How do you grip a helical surface where greasy side chains lie right beside charged ones? That is the problem posed by this site on region 4 of Clostridium sigma-70. A binder has to cover exposed aromatic and aliphatic groups without stranding nearby lysines and glutamates away from water.

The target sequence: MKGNNNYRIIESKLYNYKSTQALVENLDLKLAEMKYDINGAGAVSYEERTGKTNKFNSSVENEAIIREKKMFELTYEIMKIKNELAIIDNSIDSLLPREKQIIYERYFNKTSGRNIAAKLNLTEVHVCRLKKDIINKLIPMILN

The starting design, a 66-residue minibinder: DEEDEDIDLEELSEEELEEYLRRAMARYFEQQGLFFSDGQFEIALELFPEREERISFFRILRQQLQ

Here is the predicted structure of the unmutated complex.
């Protein structure tokens, strides 16, 4: 049924959380690099050049426009990914402490259910049932 | 809107600069057909944490909107 598909979507988002976090950190570094290029020495000289000729001004303006559009595209991509991660964070933060621990261990640390059960002094069946209940709680919080 | 071009951005309060930036970003991303929310604006502020960065970003946005 539809719940099964949404269940797997949530598992994928949780399982890939660390990779997505690393990706956005790399995008942050790229944005910082672009900020330096635009606001640094290269970007500062644009006023000195704009008074030269119409043809040169058009070419320089087109290059600056392209760079600025690329920066906004990167900014928007980062905003989108960080917003998704924040929704996941907020949803997990609403869980009970043991529920959080199960999610962190299973999906972030990739610990087996057997080892989680041993660590929490619970049965494997109980951990599996709790995990299922937790994911079902997260579905409406993360997907809408 | 015409006031945005005459305003000395460096004299604005933090709250005023944020409001000007919010309006400019909303217009820009709406022109691109992109969804833009309050949550996304808060993230944008984190991406440009220094006042100088926000002023530079606003100036560039304003040029793009012209």
């Amino acid at each position: 049924m539809k719940g099964n598909n949404n269940y797997r979507i949530i598992e994928s988002k949780l399982y890939n959380y660390k990779s997505t976090q690393a990706l956005v950190e790399n995008l942050d570094l790229k944005l910082a690099e672009m900020k330096y290029d635009i606001n640094g020495a290269g970007a500062v000289s644009y006023e000195e050049r704009t008074g030269k000729t119409n043809k040169f001004n058009s070419s320089v303006e087109n290059e600056a426009i392209i760079r600025e559009k690329k920066m906004f595209e990167l900014t928007y991509e980062i905003m989108k990914i960080k917003n998704e991660l924040a929704i996941i964070d907020n949803s997990i933060d609403s869980l009970l402490p043991r529920e959080k621990q199960i999610i962190y261990e299973r999906y972030f640390n990739k610990t087996s259910g057997r080892n989680i059960a041993a660590k929490l002094n619970l049965t494997e069946v109980h951990v599996c049932r709790l995990k299922k209940d937790i994911i079902n709680k997260l579905i409406p919080m993360i997907l809408n | 809107d015409e006031e945005d071009e005459d305003i000395d951005l460096e004299e604005l309060s933090e709250e005023e600069l944020e409001e000007y930036l919010r309006r400019a970003m909303a217009r820009y991303f709406e022109q691109q057909g992109l969804f833009f929310s309050d949550g996304q604006f808060e993230i944008a502020l984190e991406l440009f944490p220094e006042r100088e960065e926000r002023i530079s970003f606003f100036r560039i946005l304003r040029q793009q909107l012209q």

All structures and binding effects here come from computer prediction, not laboratory measurement.

At the start, three binder helices and their loops meet the target around its Phe72, Tyr76 and Met79. Each trial makes one or more substitutions in the incumbent, the best design so far. Substitutions always refer to the binder.

## Trial 1: A loop and helix 3

What do L34F, Q63W and Q64R do to affinity? They reduce it sharply, according to the prediction.

In the incumbent, loop residue Leu34 rests on the target's Tyr76. On helix 3, Gln63 grazes target Glu68, while Gln64 hydrogen-bonds to it and leans on target Phe72. With three bulkier side chains, the variant cannot be placed reliably, so contacts cannot identify a culprit.

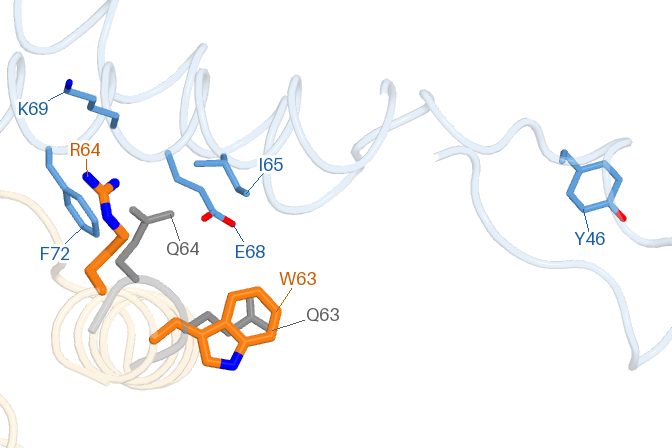
Q64R and Q63W, with old side chains in gray and new ones in orange, beside target Ile65, Glu68, Lys69 and Phe72 in blue. Here and below, any dashes link polar atoms that lie close in one sampled model; the description keeps to bonds found in a majority of the models.

## Trial 2: Two alanines

True or false: L34A with Q40A would outperform the incumbent? False, the pair is predicted to bind far worse.

The binder's Leu34 touches target Tyr76, and its Gln40, on helix 2, touches target Met79. Alanine cuts each to a methyl group, and no convincing complex emerges. Lost packing is a plausible cause, though the two effects cannot be separated.

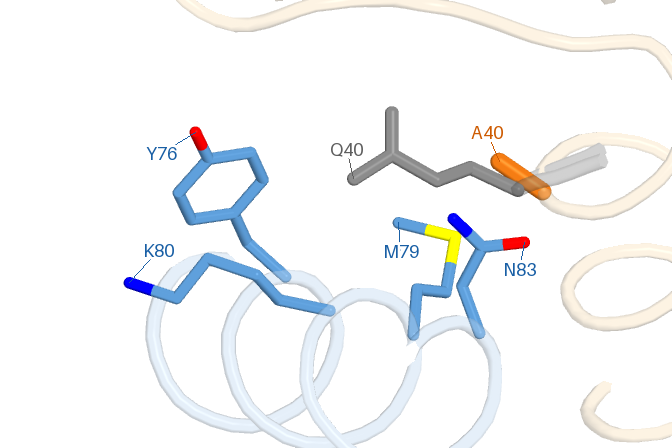
Q40A beside target Tyr76, Met79, Lys80 and Asn83.

## Trial 3: Methionine at 40

Does Q40M make this binder stickier? Yes, much stickier in the model, and it becomes the incumbent.

Where Gln40 met only the target's Met79, Met40 lies against its Tyr76, Met79, Lys80 and Asn83. The binder's Phe29 also gains contact with Met79. Methionine has roughly glutamine's reach without a polar amide that is costly to pull out of water, which probably suits this greasy patch.

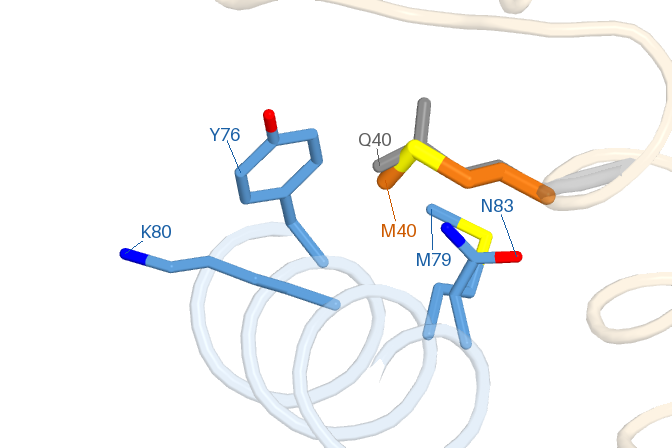
Q40M among target Tyr76, Met79, Lys80 and Asn83.

## Trial 4: Swapping hydrophobes

What's the call on M25F with L47M: keep, cut or indifferent? Cut, as predicted binding worsens.

On helix 1, Met25 touches target Met79, but Phe25 finds no lasting partner. On helix 2, Met47 retains leucine's backbone hydrogen bond to target Lys35 and contact with Ile78, while trading the target's Leu31 for Thr75 and Met79. Binder Phe48 loses Leu31 too. Both replacements are nonpolar, which suggests that shape matters as well.

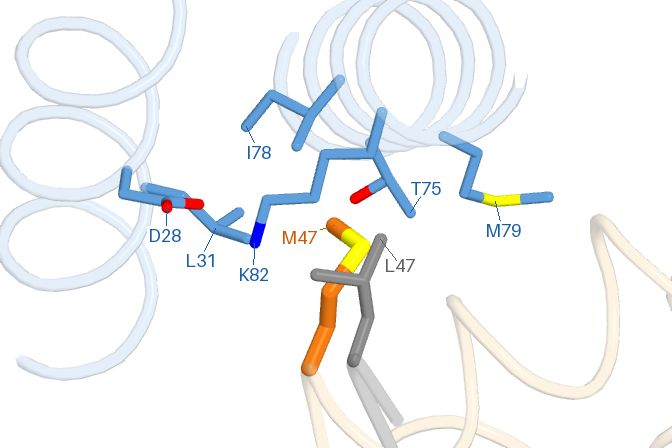
L47M with target Leu31, Thr75, Ile78 and Met79.

## Trial 5: An amide at 52

Does the E52Q variant bind more tightly or more loosely than the incumbent? Neither, it is expected to bind about as well.

This helix 3 position makes no consistent target contact as glutamate or glutamine, so removing its charge apparently changes little. Glu52 stays.

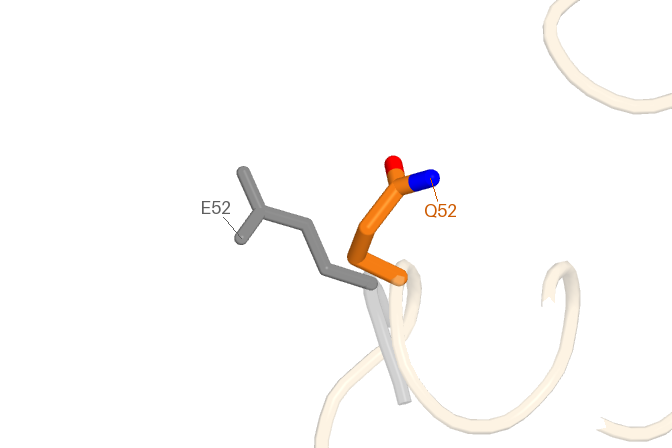
E52Q, with no target residue near enough to draw.

## Trial 6: Helices 2 and 3

What happens to affinity with G39Q, A44L and Q64E? Predicted affinity rises, and all three are carried forward.

On helix 2, Gly39 only brushed target Asn83, whereas Gln39 hydrogen-bonds to it. Leu44 sits on target Met79 as alanine did, with more hydrocarbon to offer. Glu64 keeps glutamine's contact with target Phe72 and adds a salt bridge to Lys69.

Elsewhere, binder Met25 gains target Phe72, and binder Glu53 settles against target Lys35. The target's Tyr76 picks up binder Tyr28 but loses Leu34, Met40 and a backbone hydrogen bond with Phe35. No single substitution can claim the improvement.

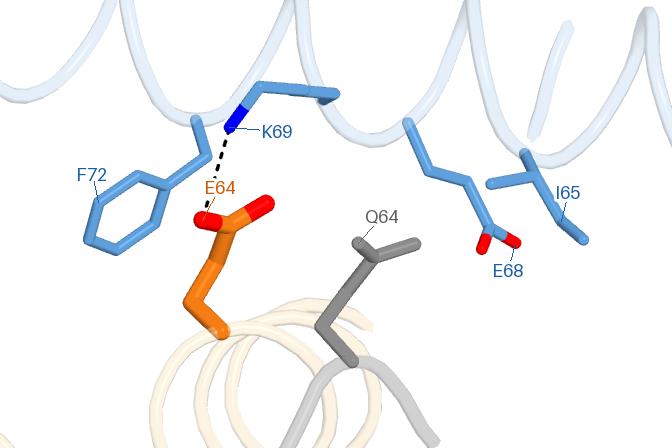
Q64E near target Ile65, Glu68, Lys69 and Phe72.

## Trial 7: Serine at 53

E53S would beat the incumbent: true or false? False, its computed binding falls far short.

Glu53, on helix 3, lies along the target's Lys35 and forms a salt bridge with it. Short, neutral serine holds on to nothing. Binder Leu34 regains target Tyr76, but Tyr28 loses it, and binder Glu64 slips off target Phe72. Position 53 seems to need a side chain that can reach a polar partner.

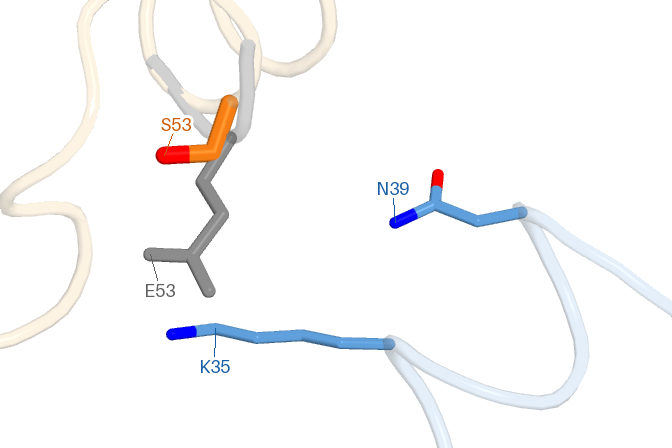
E53S with target Lys35 and Asn39.

## Trial 8: Positions 36 and 53

Is the binder stickier with F36M and E53D? No, it is predicted to be far less sticky.

The incumbent's loop residue Phe36 rests on target Met79, and its Glu53 pairs with target Lys35. One substitution replaces a rigid ring with a flexible chain, and the other shortens the acid by a carbon. The variant has no dependable binding arrangement, leaving the cause unresolved.

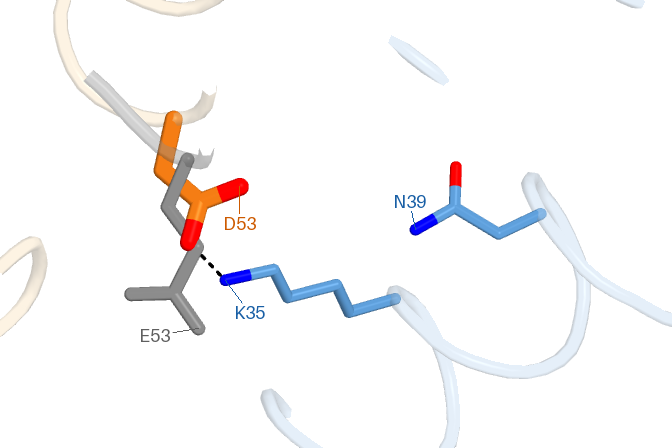
E53D beside target Lys35 and Asn39.

## Trial 9: One ring out, one ring in

Keep, cut or shrug at Y28L with E64W? Cut, because modelled binding gets much worse.

Tyr28 on helix 1 spans the target's Phe72 and Tyr76, while leucine reaches only Tyr76. Trp64 abandons the salt bridge to target Lys69 and the contact with Phe72, settling on the target's Glu73 and Tyr76.

Other contacts shift too: binder Phe29 and Leu34 gain target Lys80, binder Met25 loses Phe72, and binder Gln39 and Ile43 lose target Asn83. Reduced coverage of Phe72 may be part of the cost.

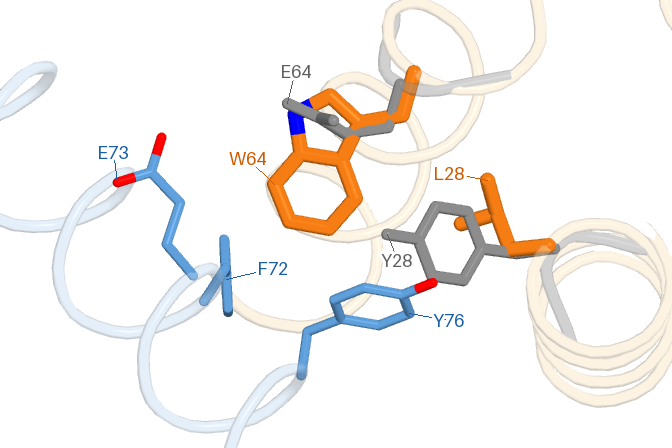
E64W and Y28L near target Phe72, Glu73 and Tyr76, with the old binder laid onto the new pose.

## Trial 10: Aspartate at 52

Is binding tighter or looser with E52D? Neither, the prediction is about level.

Aspartate, like the glutamate it replaces, has no regular partner on the target. Together with E52Q, this suggests a position that tolerates modest changes in length or charge. The incumbent stands.

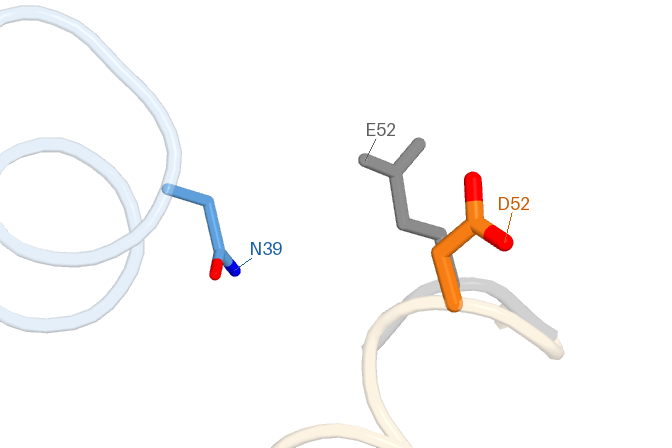
E52D with target Asn39.

## Trial 11: Lysine at 43

What does I43K do to affinity? It lowers predicted affinity drastically.

Ile43, on helix 2, nestles against the target's Met79, Lys82 and Asn83. Lysine would put a positive charge beside both a nonpolar methionine and another lysine. Charge burial and repulsion are reasonable suspects, though the variant yields no trustworthy pose to check.

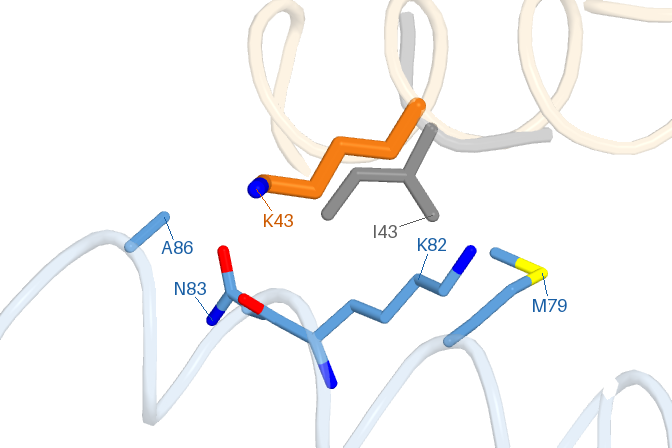
I43K near target Met79, Lys82, Asn83 and Ala86, with the variant laid onto the earlier design's pose.

## Trial 12: Two new charges

True or false: L34E with Q63R would outdo the incumbent? True, the pair is predicted to bind better, and this variant takes over.

Leu34 was only skimming target Tyr76, but Glu34 hydrogen-bonds to it and forms a salt bridge with target Lys80. Gln63 had no stable contact, while Arg63 lies against the target's Ile65 and Glu68 and pairs with the latter's charge. Binder Gln32 also gains Tyr76, as binder Phe36 leaves target Met79. Both new charges find complements, so this trial alone cannot divide the credit.

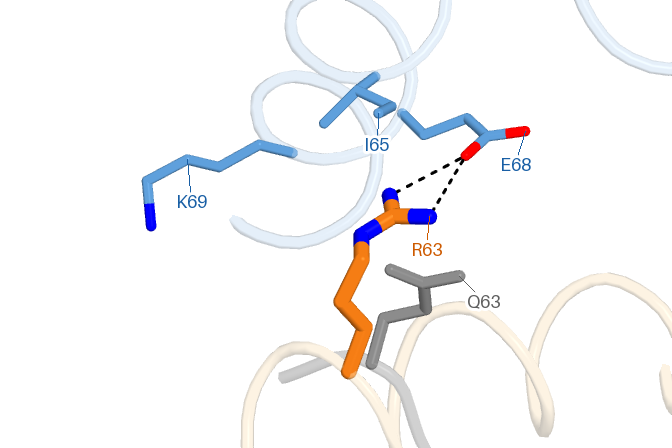
Q63R beside target Ile65, Glu68 and Lys69.

## Trial 13: Positions 44, 47 and 57

Do L44E, L47P and F57Y make a stickier binder? No, a far less sticky one in the model.

The incumbent's Leu44 touches target Met79, and its Phe57 touches target Phe72 and Thr75. Its Leu47 meets target Leu31 and Ile78, with a backbone hydrogen bond to Lys35. Glutamate could bury a charge, proline could distort helix 2, and tyrosine adds a hydroxyl needing a partner. With no credible complex, any of them could be responsible.

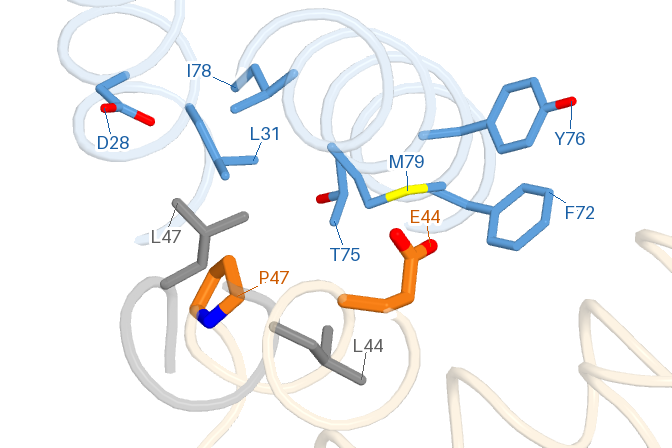
L47P and L44E with target Leu31, Thr75, Ile78 and Met79.

## Trial 14: Three shorter side chains

What's the verdict on E42A, E53D and S56A: keep, cut or indifferent? Indifferent, since predicted binding is flat, and the incumbent remains.

Position 42 on helix 2 has no steady partner either way. Asp53 gives up target Lys35 and hydrogen-bonds to target Asn39, just as the binder's Ser56 to alanine change removes a hydrogen bond to that residue. Binder Arg63 also loses its packing against target Glu68.

Unlike Ser53, aspartate finds another partner, which may explain the tolerance. This casts some suspicion on F36M in trial 8, although the backgrounds differ.

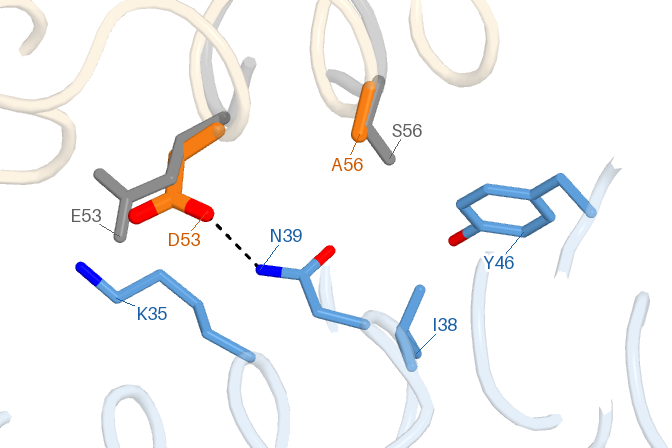
E53D and S56A near target Lys35, Ile38 and Asn39.

## Trial 15: Helix 2 and the following loop

Would L44K with P49G tighten or loosen binding? Loosen it greatly, the prediction says.

Binder Leu44 sits on target Met79, while the loop's Pro49 hardly reaches target Lys35. The variant cannot be positioned with confidence. Both charges tried at 44 accompany large losses, consistent with a nonpolar preference, but neither came alone, and glycine here may make the loop floppier.

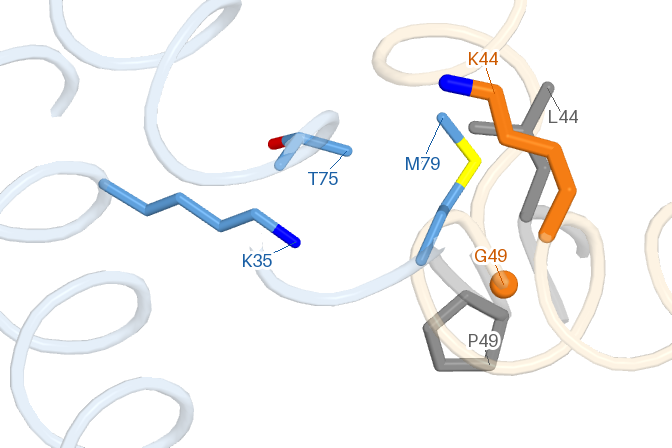
L44K and P49G with target Lys35, Thr75 and Met79.

## Trial 16: Two glutamines and a glycine

How does affinity respond to M40Q, I60G and E64Q? It is computed to fall.

Gln40 keeps target Asn83 but lets go of Met79 and Lys80. On helix 3, Ile60 covered the target's Glu68 and Phe72, whereas glycine scarcely meets Glu68. Gln64 stays on Phe72 but cannot form the salt bridge to target Lys69. Binder Phe48 regains target Leu31, and binder Ser56 loses its hydrogen bond to target Asn39. All three substitutions shed interactions, so the cost may be shared.

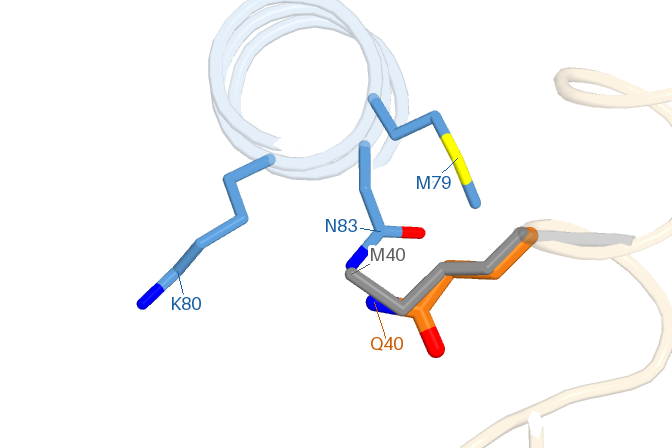
M40Q beside target Met79, Lys80 and Asn83.

## Trial 17: Reversing a charge

R63E would outperform the incumbent: true or false? False, the two are predicted to tie, and Arg63 stays.

Glu63 loses arginine's contacts with target Ile65 and Glu68, salt bridge included, while binder Phe48 picks up target Leu31. That bridge apparently contributes little, perhaps because water competes for both charges. This hints that L34E mattered more in trial 12, though it was never tested alone.

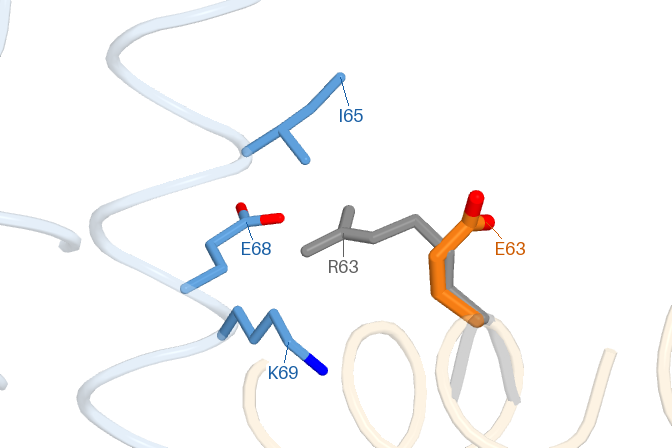
R63E near target Ile65, Glu68 and Lys69.

## Trial 18: Helices 1 and 3

Does M25V with I60N make the binder stickier? No, it is expected to be less sticky.

Met25 reaches the target's Phe72 and Met79, and the shorter valine holds neither. Asn60 keeps isoleucine's contact with target Glu68 but loses Phe72. Among other shifts, target Tyr76 loses packing from binder Tyr28 and Gln32 and gains it from Glu34. Both substitutions withdraw nonpolar surface from Phe72, a likely contributor to the decline.

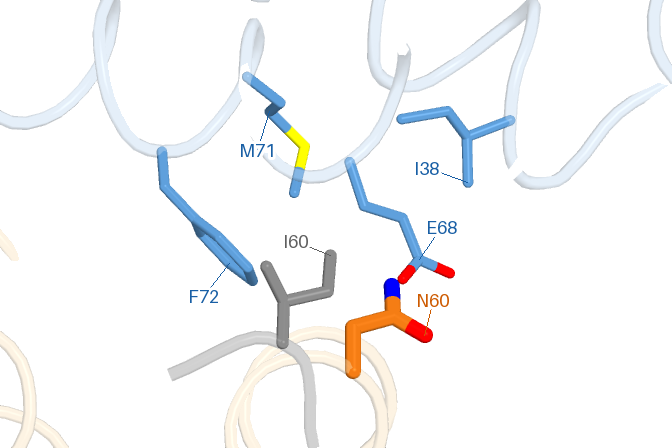
I60N among target Ile38, Glu68, Met71 and Phe72.

## Trial 19: Positions 40 and 60

Keep, cut or indifferent on M40Q with I60V? Indifferent, as modelled binding barely moves, and neither is adopted.

Gln40 again retains only target Asn83. Val60 preserves the contacts with target Glu68 and Phe72, and binder Phe57 gains target Met71. Unlike glycine or asparagine, valine seems able to stand in for isoleucine.

Losing Met40 so cheaply is surprising after trial 3, and the contacts do not fully explain it. Substitutions adopted since then may have made it less important, or valine may compensate.

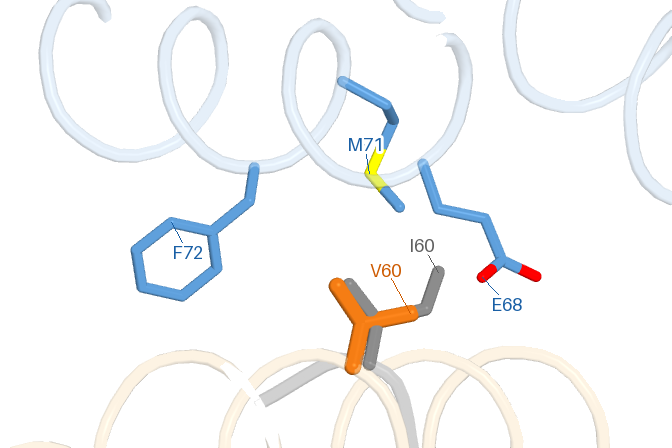
I60V with target Glu68, Met71 and Phe72.

## What this target wants

The best design overall comes from trial 12. It carries L34E, G39Q, Q40M, A44L, Q63R and Q64E, and is predicted to bind far better than the start, with a confidently modelled interface.

Its sequence: DEEDEDIDLEELSEEELEEYLRRAMARYFEQQGEFFSDQMFEILLELFPEREERISFFRILRRELQ

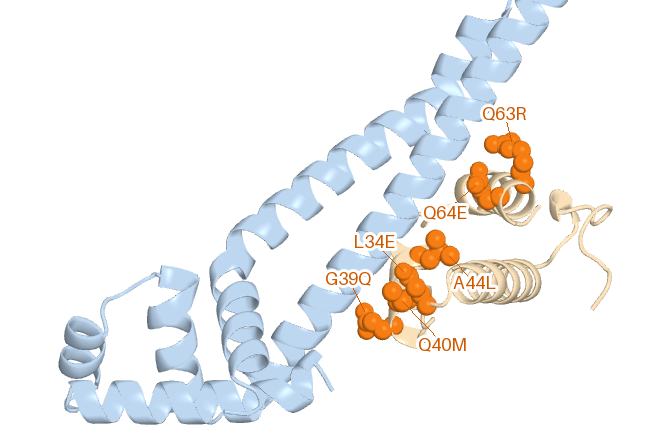
The final complex, with the target in pale blue, the binder in pale orange and side chains that differ from the start as orange spheres.

The predictions favor a fitted, nonpolar cover over the target's Phe72 and Met79. The binder's Tyr28, Phe57, Ile60 and Leu61 surround the former, its Phe29, Met40, Ile43 and Leu44 surround the latter, and its Met25 bridges the two. Binder Leu47 and Phe48 extend the cover toward target Leu31, Ile78 and Met71. Methionine at 40 gives the clearest single gain, though its value seems to depend on context, and valine appears adequate at 60.

Around this center, the predictions favor acids that reach polar partners: binder Glu34, Glu53 and Glu64 pair with target Lys80, Lys35 and Lys69, respectively. Only 53 was probed alone, and aspartate can serve there in one combination. Binder positions 52 and 63 look permissive about charge.

The predictions argue against lysine at 43 and serine at 53. Less directly, because the evidence comes from combined substitutions, they discourage a charge at 44, proline at 47, and replacements at 25, 28 or 60 that lose touch with the target's Phe72.